# Reading a minibinder's interface with a streptococcal DUF600 protein

The target, a DUF600 domain-containing protein from Streptococcus: MCVEEMLNNIHKQIISASSEYVNHLAEYIYIYYVSERHLLSFDVFYKINNIYVERGEINRALSNNEYVNESSDKQCLLLDDCLSKIEEIRKYYVNLGEKPHTECFLVYDVLNDKLIVTYNYNARYETRPDDVHMTPEEEFDKWFSKVKSQGL

The starting binder, 82 residues long: MNEEELEKAIEQLEKLLEEAKSGRPNVSQKTIKQAEAALKRLKRPDAKHPSFKVLIDEGDPDFWDFLIRLLEILIARLKEER

Structure prediction before any mutation:
């Protein structure tokens, strides 16, 4: 299996898990993940009923007849599952002796079955030589705010 | 998070930071996850589990440099909530 095919397969699994968490109610699924030598990170936000919501605010976007279990336990299961899949990607690159990407943005249009993937290969959370420190959470929050404000 | 939980999290992280700086830490993923969860609750009250995972590698000097920087960030953020 080539790297591209492996990435497509695992990204599909991450998307599927993220969609199941919201009972397939999402119109768009937005995922940001980080994979550096000592740091993995995953987070997700959604567009549901034309409203942008983070994984713990799903009920703000639901109609009266819709339900999503957004409990801490359900969120933990999603996060652990997706972090495990991201670790699998990293192990595949290491086994091939290839340089892994260090972060990835996934934008999935559920209705049109269209996935846009953006990669970056520069480590920036562990190895920044400057005194500017940013966490993956801060980058994710910045992205959420940008998408929400622009309607993307 | 109440004041007692916040102070306990700060104390645990400060102890780990001192151990990391002395070169003889007993790193526990549980302790790191507890601190990460406390920080997430301060930033997102409905989120109890961290969105990230630290991959412990005690034999790698770069891991210890990363851990020290991470702990300093987490401690500073928790202290801002006092």
């Amino acid at each position: 299996m080539c790297v591209e095919e492996m990435l497509n397969n695992i990204h599909k699994q991450i998307i599927s898990a993220s969609s199941e968490y919201v009972n397939h109610l999402a119109e768009y699924i937005y995922i940001y993940y980080v994979s550096e030598r000592h740091l993995l990170s995953f987070d997700v936000f959604y567009k549901i009923n034309n409203i942008y919501v983070e994984r713990g605010e799903i009920n703000r976007a639901l109609s009266n007849n819709e339900y999503v279990n957004e409990s801490s336990d359900k969120q933990c299961l999603l996060l652990d599952d997706c972090l495990s899949k991201i670790e699998e990607i990293r192990k595949y690159y290491v086994n091939l002796g290839e340089k892994p990407h260090t972060e990835c943005f996934l934008v999935y249009d559920v209705l049109n079955d269209k996935l846009i993937v953006t990669y970056n290969y520069n480590a920036r959370y562990e190895t920044r030589p400057d005194d500017v420190h940013m966490t993956p959470e801060e980058e994710f929050d910045k992205w959420f705010s940008k998408v929400k404000s622009q309607g993307l | 998070m109440n004041e007692e939980e916040l102070e306990k999290a700060i104390e645990q992280l400060e102890k780990l930071l001192e151990e990391a700086k002395s070169g003889r830490p007993n790193v526990s993923q549980k302790t790191i996850k507890q601190a990460e969860a406390a920080l997430k609750r301060l930033k997102r009250p409905d989120a109890k589990h961290p969105s990230f995972k630290v991959l412990i590698d005690e034999g790698d000097p770069d891991f210890w440099d990363f851990l020290i920087r991470l702990l300093e960030i987490l401690i500073a953020r928790l202290k801002e909530e006092r």

The target's site includes a strand edge around L39 to D43, loops around R37, R55 and E126 to T135, and helices bearing S72 to E87 and P136 to D141. Structures are computed rather than measured, as is every verdict on whether binding rises, falls or holds. Substitutions always refer to the binder, and each design is built on and compared with the current lead, initially the starting binder.

## The central loop and strand

Design 1: What happens with D46->N and S51->G in the loop preceding the binder's strand?

Result: Computed binding goes down, and no reliable pose emerges. In the current lead, D46 rests against target G56, while S51 hydrogen-bonds through its backbone to target S41 and F42. Glycine may loosen this stretch, but neither substitution is tested alone.

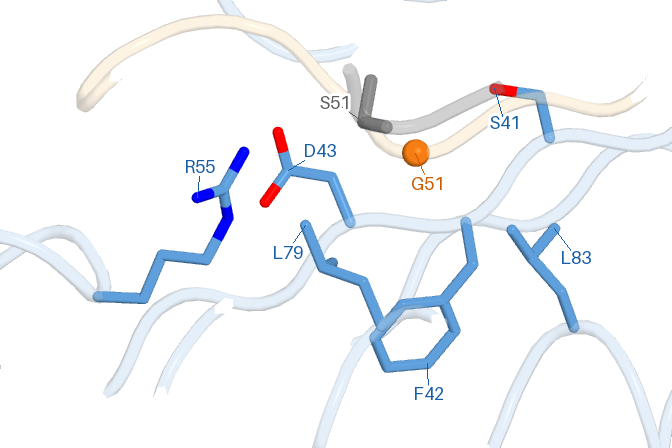
S51->G near target S41, F42 and D43, with the old side chain in gray, the new in orange and target residues in blue. Throughout, dashed lines are the polar contacts of just the one model drawn; the text goes by what most predictions agree on, which may be fewer bonds.

Design 2: How do R44->H in the loop and F52->Y in the strand fare?

Result: Computed binding holds about level, so the current lead stays. H44 gives up arginine's salt bridges to target D43, E54 and D141. Y52 still touches target L39, trades S41 for P136 and hydrogen-bonds to T135. Gains and losses may offset each other.

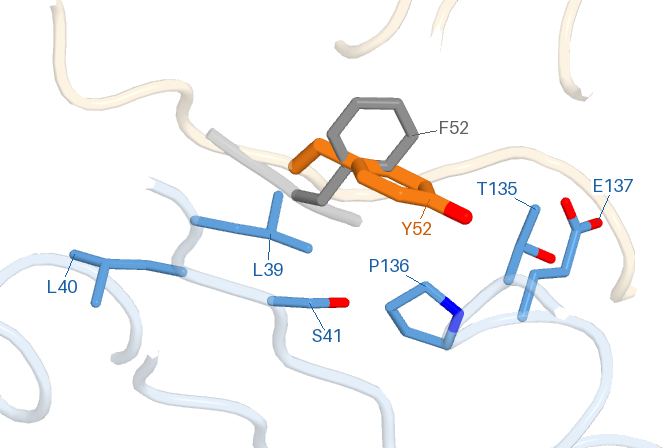
F52->Y beside target L39, T135 and P136.

Design 3: What if F52->Y comes with D62->I, F66->V and R77->E in helix 3?

Result: Computed binding drops sharply, with no dependable pose. The helix substitutions remove the charges that paired with target R37 and E138, and shrink a side chain lying against target H38, L39 and E126. Since Y52 is tolerated in design 2, they are the likelier cause.

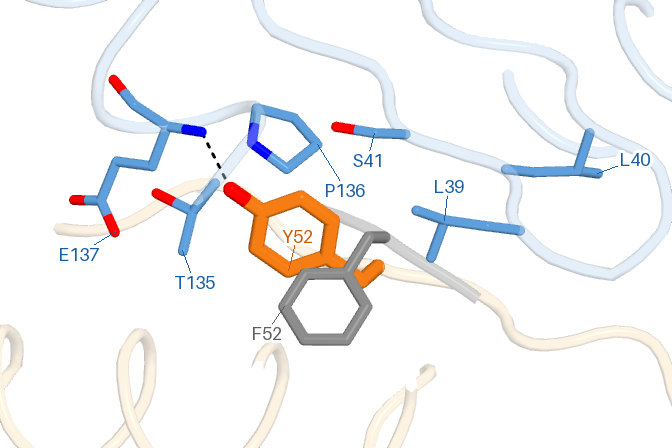
F52->Y with target L39, S41 and P136.

Design 4: What follows from A47->R, K48->P, H49->N and F52->M?

Result: Computed binding goes up, and all four enter the current lead. Where alanine only grazed the target, R47 forms salt bridges with its D43, E54 and D141, while binder R44 loses its bridge to D43. P48 leaves target S72, and N49 hydrogen-bonds to S72 and R55 where histidine packed against C76 and L79. M52 keeps target L39 and trades S41 for P136. Arginine plausibly suits the acidic pocket, though the credit is shared.

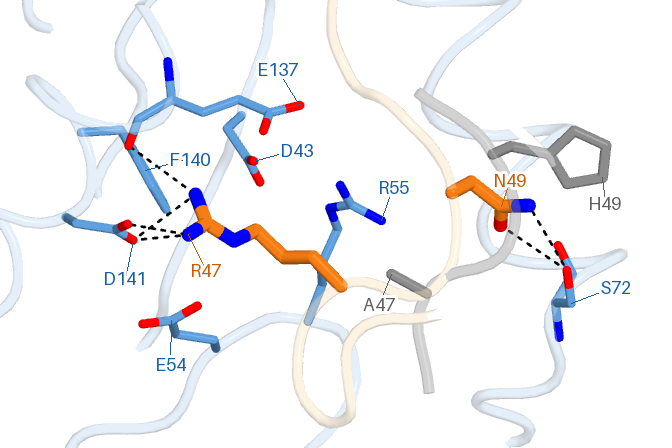
H49->N and A47->R among target D43, E54, R55, S72 and D141.

Design 5: What is the effect of L55->Y just past the strand and D65->A in helix 3?

Result: A steep fall in computed binding leaves the pose unresolved. L55 pairs its backbone with target H38 and nestles against H38 and L40, whereas D65 has no stable contact. Tyrosine may be too bulky here, although an effect on helix 3 cannot be excluded.

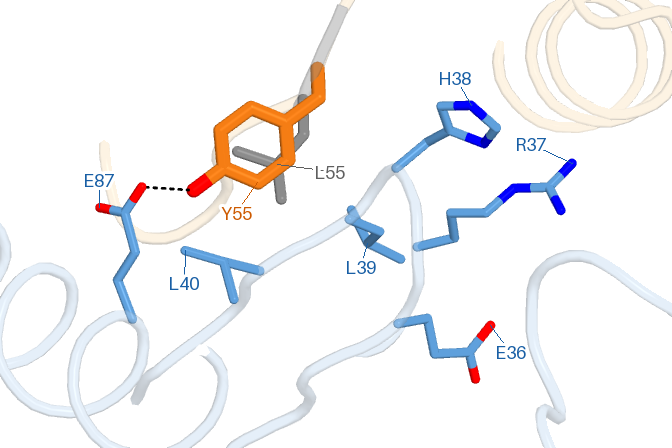
L55->Y beside target H38 and L40.

## Helix 3 and the loop contacts

Design 6: How does the binder respond to R44->Y in the loop and I73->L in helix 3?

Result: Computed binding goes up substantially, and this becomes the current lead. Y44 exchanges a salt bridge with target D141 for packing against E137 and D141. L73 extends isoleucine's contact with target H133 to M134 and T135, and binder K40 gains a salt bridge to target D43. With R47 already in the acidic pocket, surface fit may matter more than charge at 44.

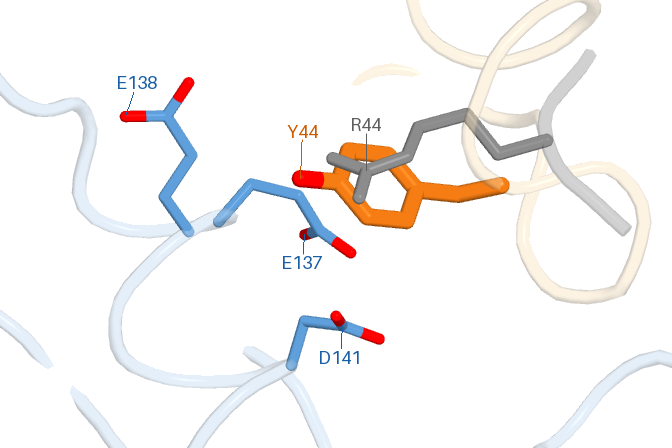
R44->Y near target E137 and D141, with the old binder laid onto the new pose.

Design 7: Where do N49->P and R69->A take the design?

Result: Computed binding goes down heavily, and both are dropped. P49 keeps the backbone bond to target R55 and packs more widely, but cannot make asparagine's hydrogen bond to S72. A69 touches target D130 and V132 instead of bonding to the backbone of E126 and T127. Binder Y44 also loses its packing. The added contacts apparently cannot replace these.

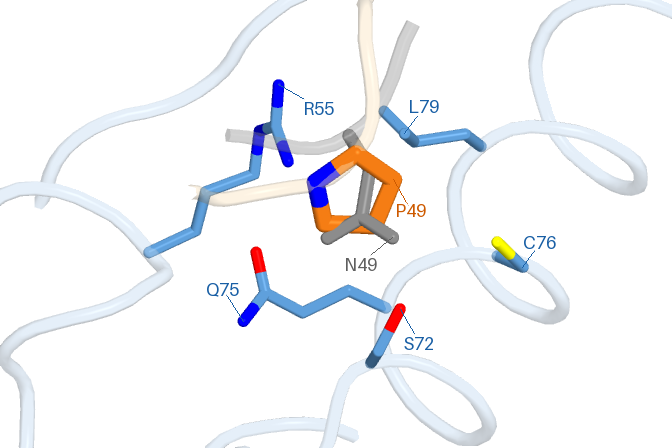
N49->P among target R55, S72, C76 and L79.

Design 8: What about D60->W just before helix 3, with R77->I within it?

Result: Computed binding plunges, and the binder cannot be placed with confidence. In the current lead, D60 pairs with target R37 and hydrogen-bonds to H38, while R77 pairs with target E138 and bonds to the backbone of H133. Hydrophobic replacements cannot reproduce these salt bridges, a likely explanation.

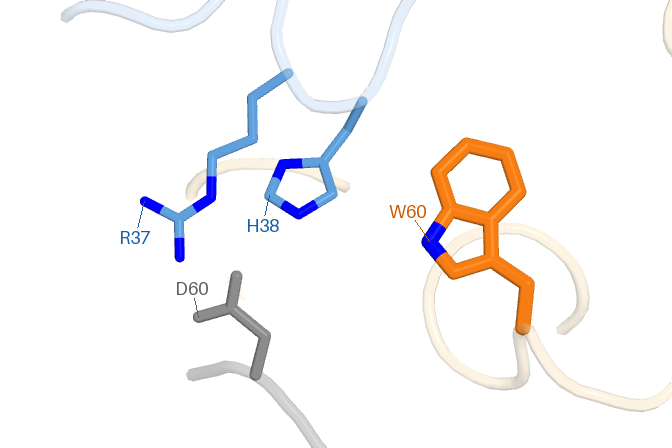
D60->W near target R37 and H38, with the variant laid onto the earlier design's pose.

Design 9: What do two tyrosines, D60->Y and L73->Y, do?

Result: Computed binding is far lower, again without a credible pose. Y60 has no negative charge to offer target R37, and Y73 may crowd the target's H133 to T135 stretch, where leucine fits. Either could be responsible.

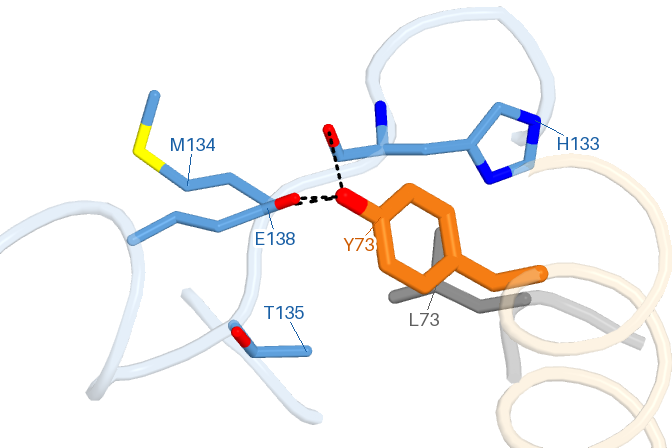
L73->Y beside target H133, M134 and T135.

Design 10: How do Y44->F, N49->S, F63->E and R77->N perform together?

Result: Computed binding goes down by a wide margin, and no convincing pose remains. Position 44 loses a hydroxyl and 49 gets shorter. Meanwhile, an acid replaces the ring against target H38, and the charge facing target E138 disappears. The last two look more disruptive chemically, but nothing isolates them.

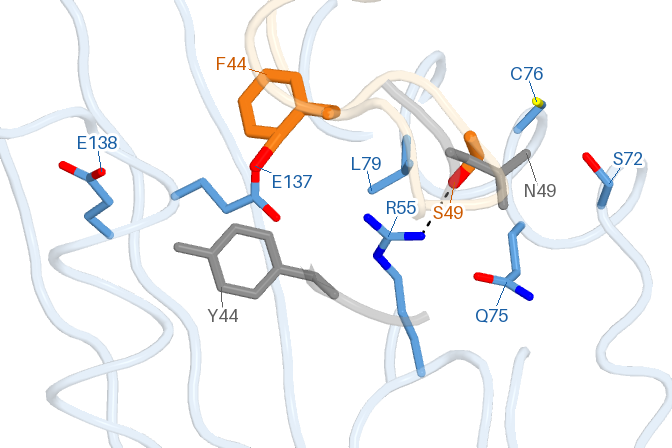
N49->S and Y44->F with target R55, S72, C76 and E137.

## Around the strand edge and its flanks

Design 11: What comes of pairing S51->G with F63->L?

Result: Computed binding falls markedly. Yet G51 retains the backbone bonds to target S41 and F42, and L63 still touches target H38. The pose shifts, and binder K40 loses target D43 and E137. Local contacts do not explain the fall, though a more flexible loop might contribute.

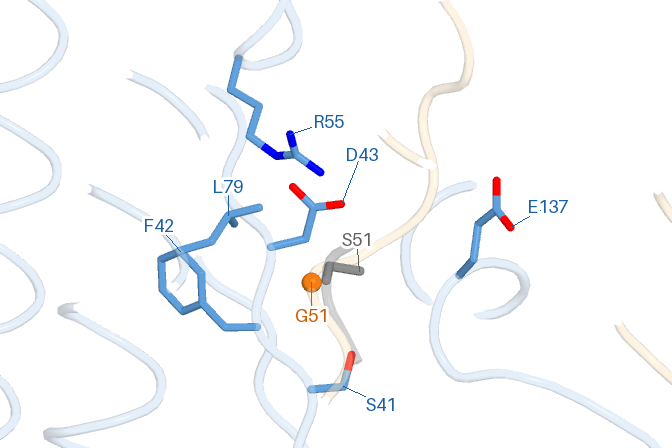
S51->G beside target S41, F42 and D43.

Design 12: What is the outcome of Y44->H, D46->R, K53->V and R69->A?

Result: There is a large drop in computed binding. R46 gains a salt bridge to target E54 but loses the backbone bond to G56, and H44 only brushes target E137. V53 keeps its backbone pairing with target L40 but loses lysine's packing there and its salt bridge to E87. A69 again forfeits the bonds to target E126 and T127. These losses seem to outweigh the new charge pair.

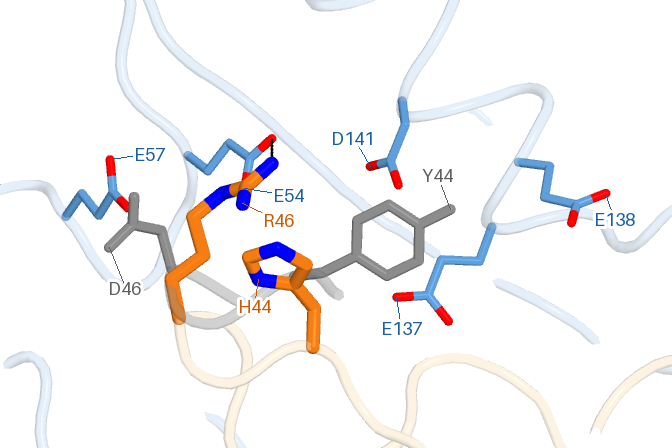
D46->R and Y44->H near target E54, E57, E137 and D141.

Design 13: How does helix 3 take F66->Y and L73->M?

Result: Computed binding goes down steeply. Y66 keeps target H38 and E126 but loses phenylalanine's contacts with L39 and Y125. M73 trades target H133 for V132. That such modest changes cost so much suggests this helix face needs a precise fit.

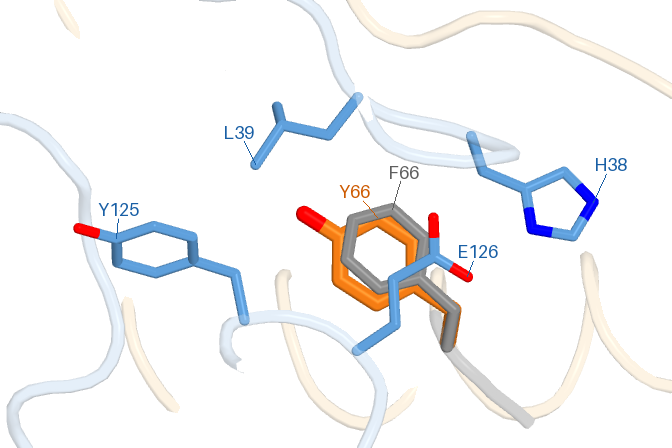
F66->Y among target H38, L39, Y125 and E126.

Design 14: What results from M52->Y and F66->R?

Result: Computed binding declines severely, with no trustworthy pose. Both original residues pack against target L39. Tyrosine at 52 is tolerated in design 2, in a different background, so suspicion leans toward placing arginine's charge against this hydrophobic spot.

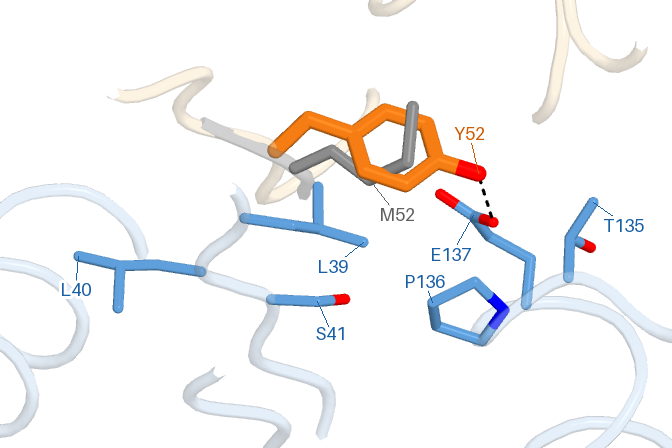
M52->Y near target L39 and P136.

Design 15: What happens with two glutamines, N49->Q and M52->Q?

Result: Computed binding ends up much lower. Q49 still touches target C76 but loses the hydrogen bonds to R55 and S72, perhaps because it is too long. Q52 keeps methionine's contacts and adds target S41, but sets a polar amide against target L39 and P136.

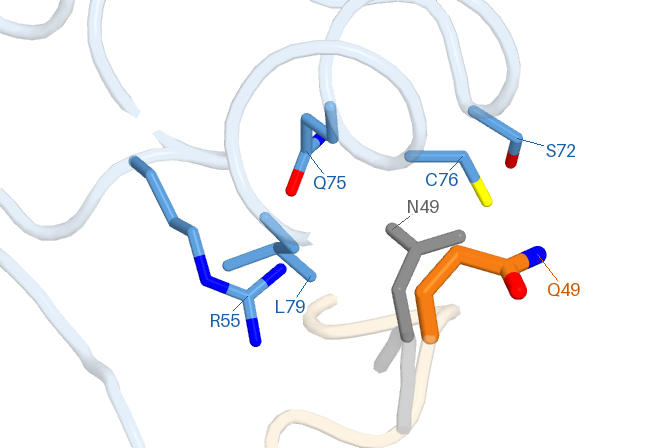
N49->Q with target R55, S72 and C76.

Design 16: What is the effect of K33->D in helix 2 and D46->N in the loop?

Result: Computed binding goes up, and both join the current lead. Position 33 makes no lasting target contact before or after. N46 keeps the backbone bond to target G56, removes a negative charge beside E54 and E57, and hydrogen-bonds to E57. Relief of repulsion is plausible, though D33 may contribute indirectly. The same D46->N appears in design 1, whose decline may therefore reflect G51 or the earlier background.

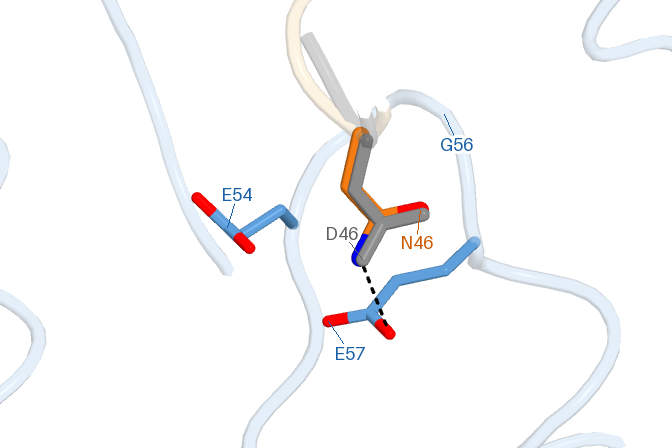
D46->N beside target E54, G56 and E57.

## What the target wants

Design 16 is the best overall, with a confidently modelled interface and computed binding far above the start. It carries K33->D, R44->Y, D46->N, A47->R, K48->P, H49->N, F52->M and I73->L.

Its sequence: MNEEELEKAIEQLEKLLEEAKSGRPNVSQKTIDQAEAALKRLKYPNRPNPSMKVLIDEGDPDFWDFLIRLLELLIARLKEER

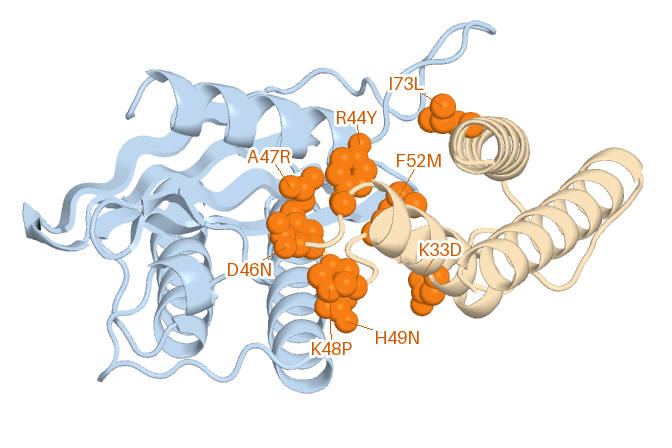
The whole final complex, with the target in pale blue, the binder in pale orange and side chains that differ from the start as orange spheres.

The predictions favor a binder whose S51, K53 and L55 pair their backbones with the target's H38 to F42 edge, with a hydrophobic side chain at 52 against target L39. In the preceding loop, they favor tyrosine at 44, arginine at 47 for the target's acidic pocket, and short neutral amides at 46 and 49 for hydrogen bonding.

Around helix 3, they favor phenylalanines at 63 and 66 against target H38, leucine at 73, and arginine at 69 reaching the target's backbone. They also favor matched charges, with binder D60 and D62 facing target R37, binder K53 facing target E87, and binder R77 facing target E138.

Designs that remove those charge pairs, put glycine at 51, put tyrosine at 55 or 73, or replace F63 or F66 have lower computed binding. These are the changes to avoid, with the caution that each is tested only alongside other substitutions.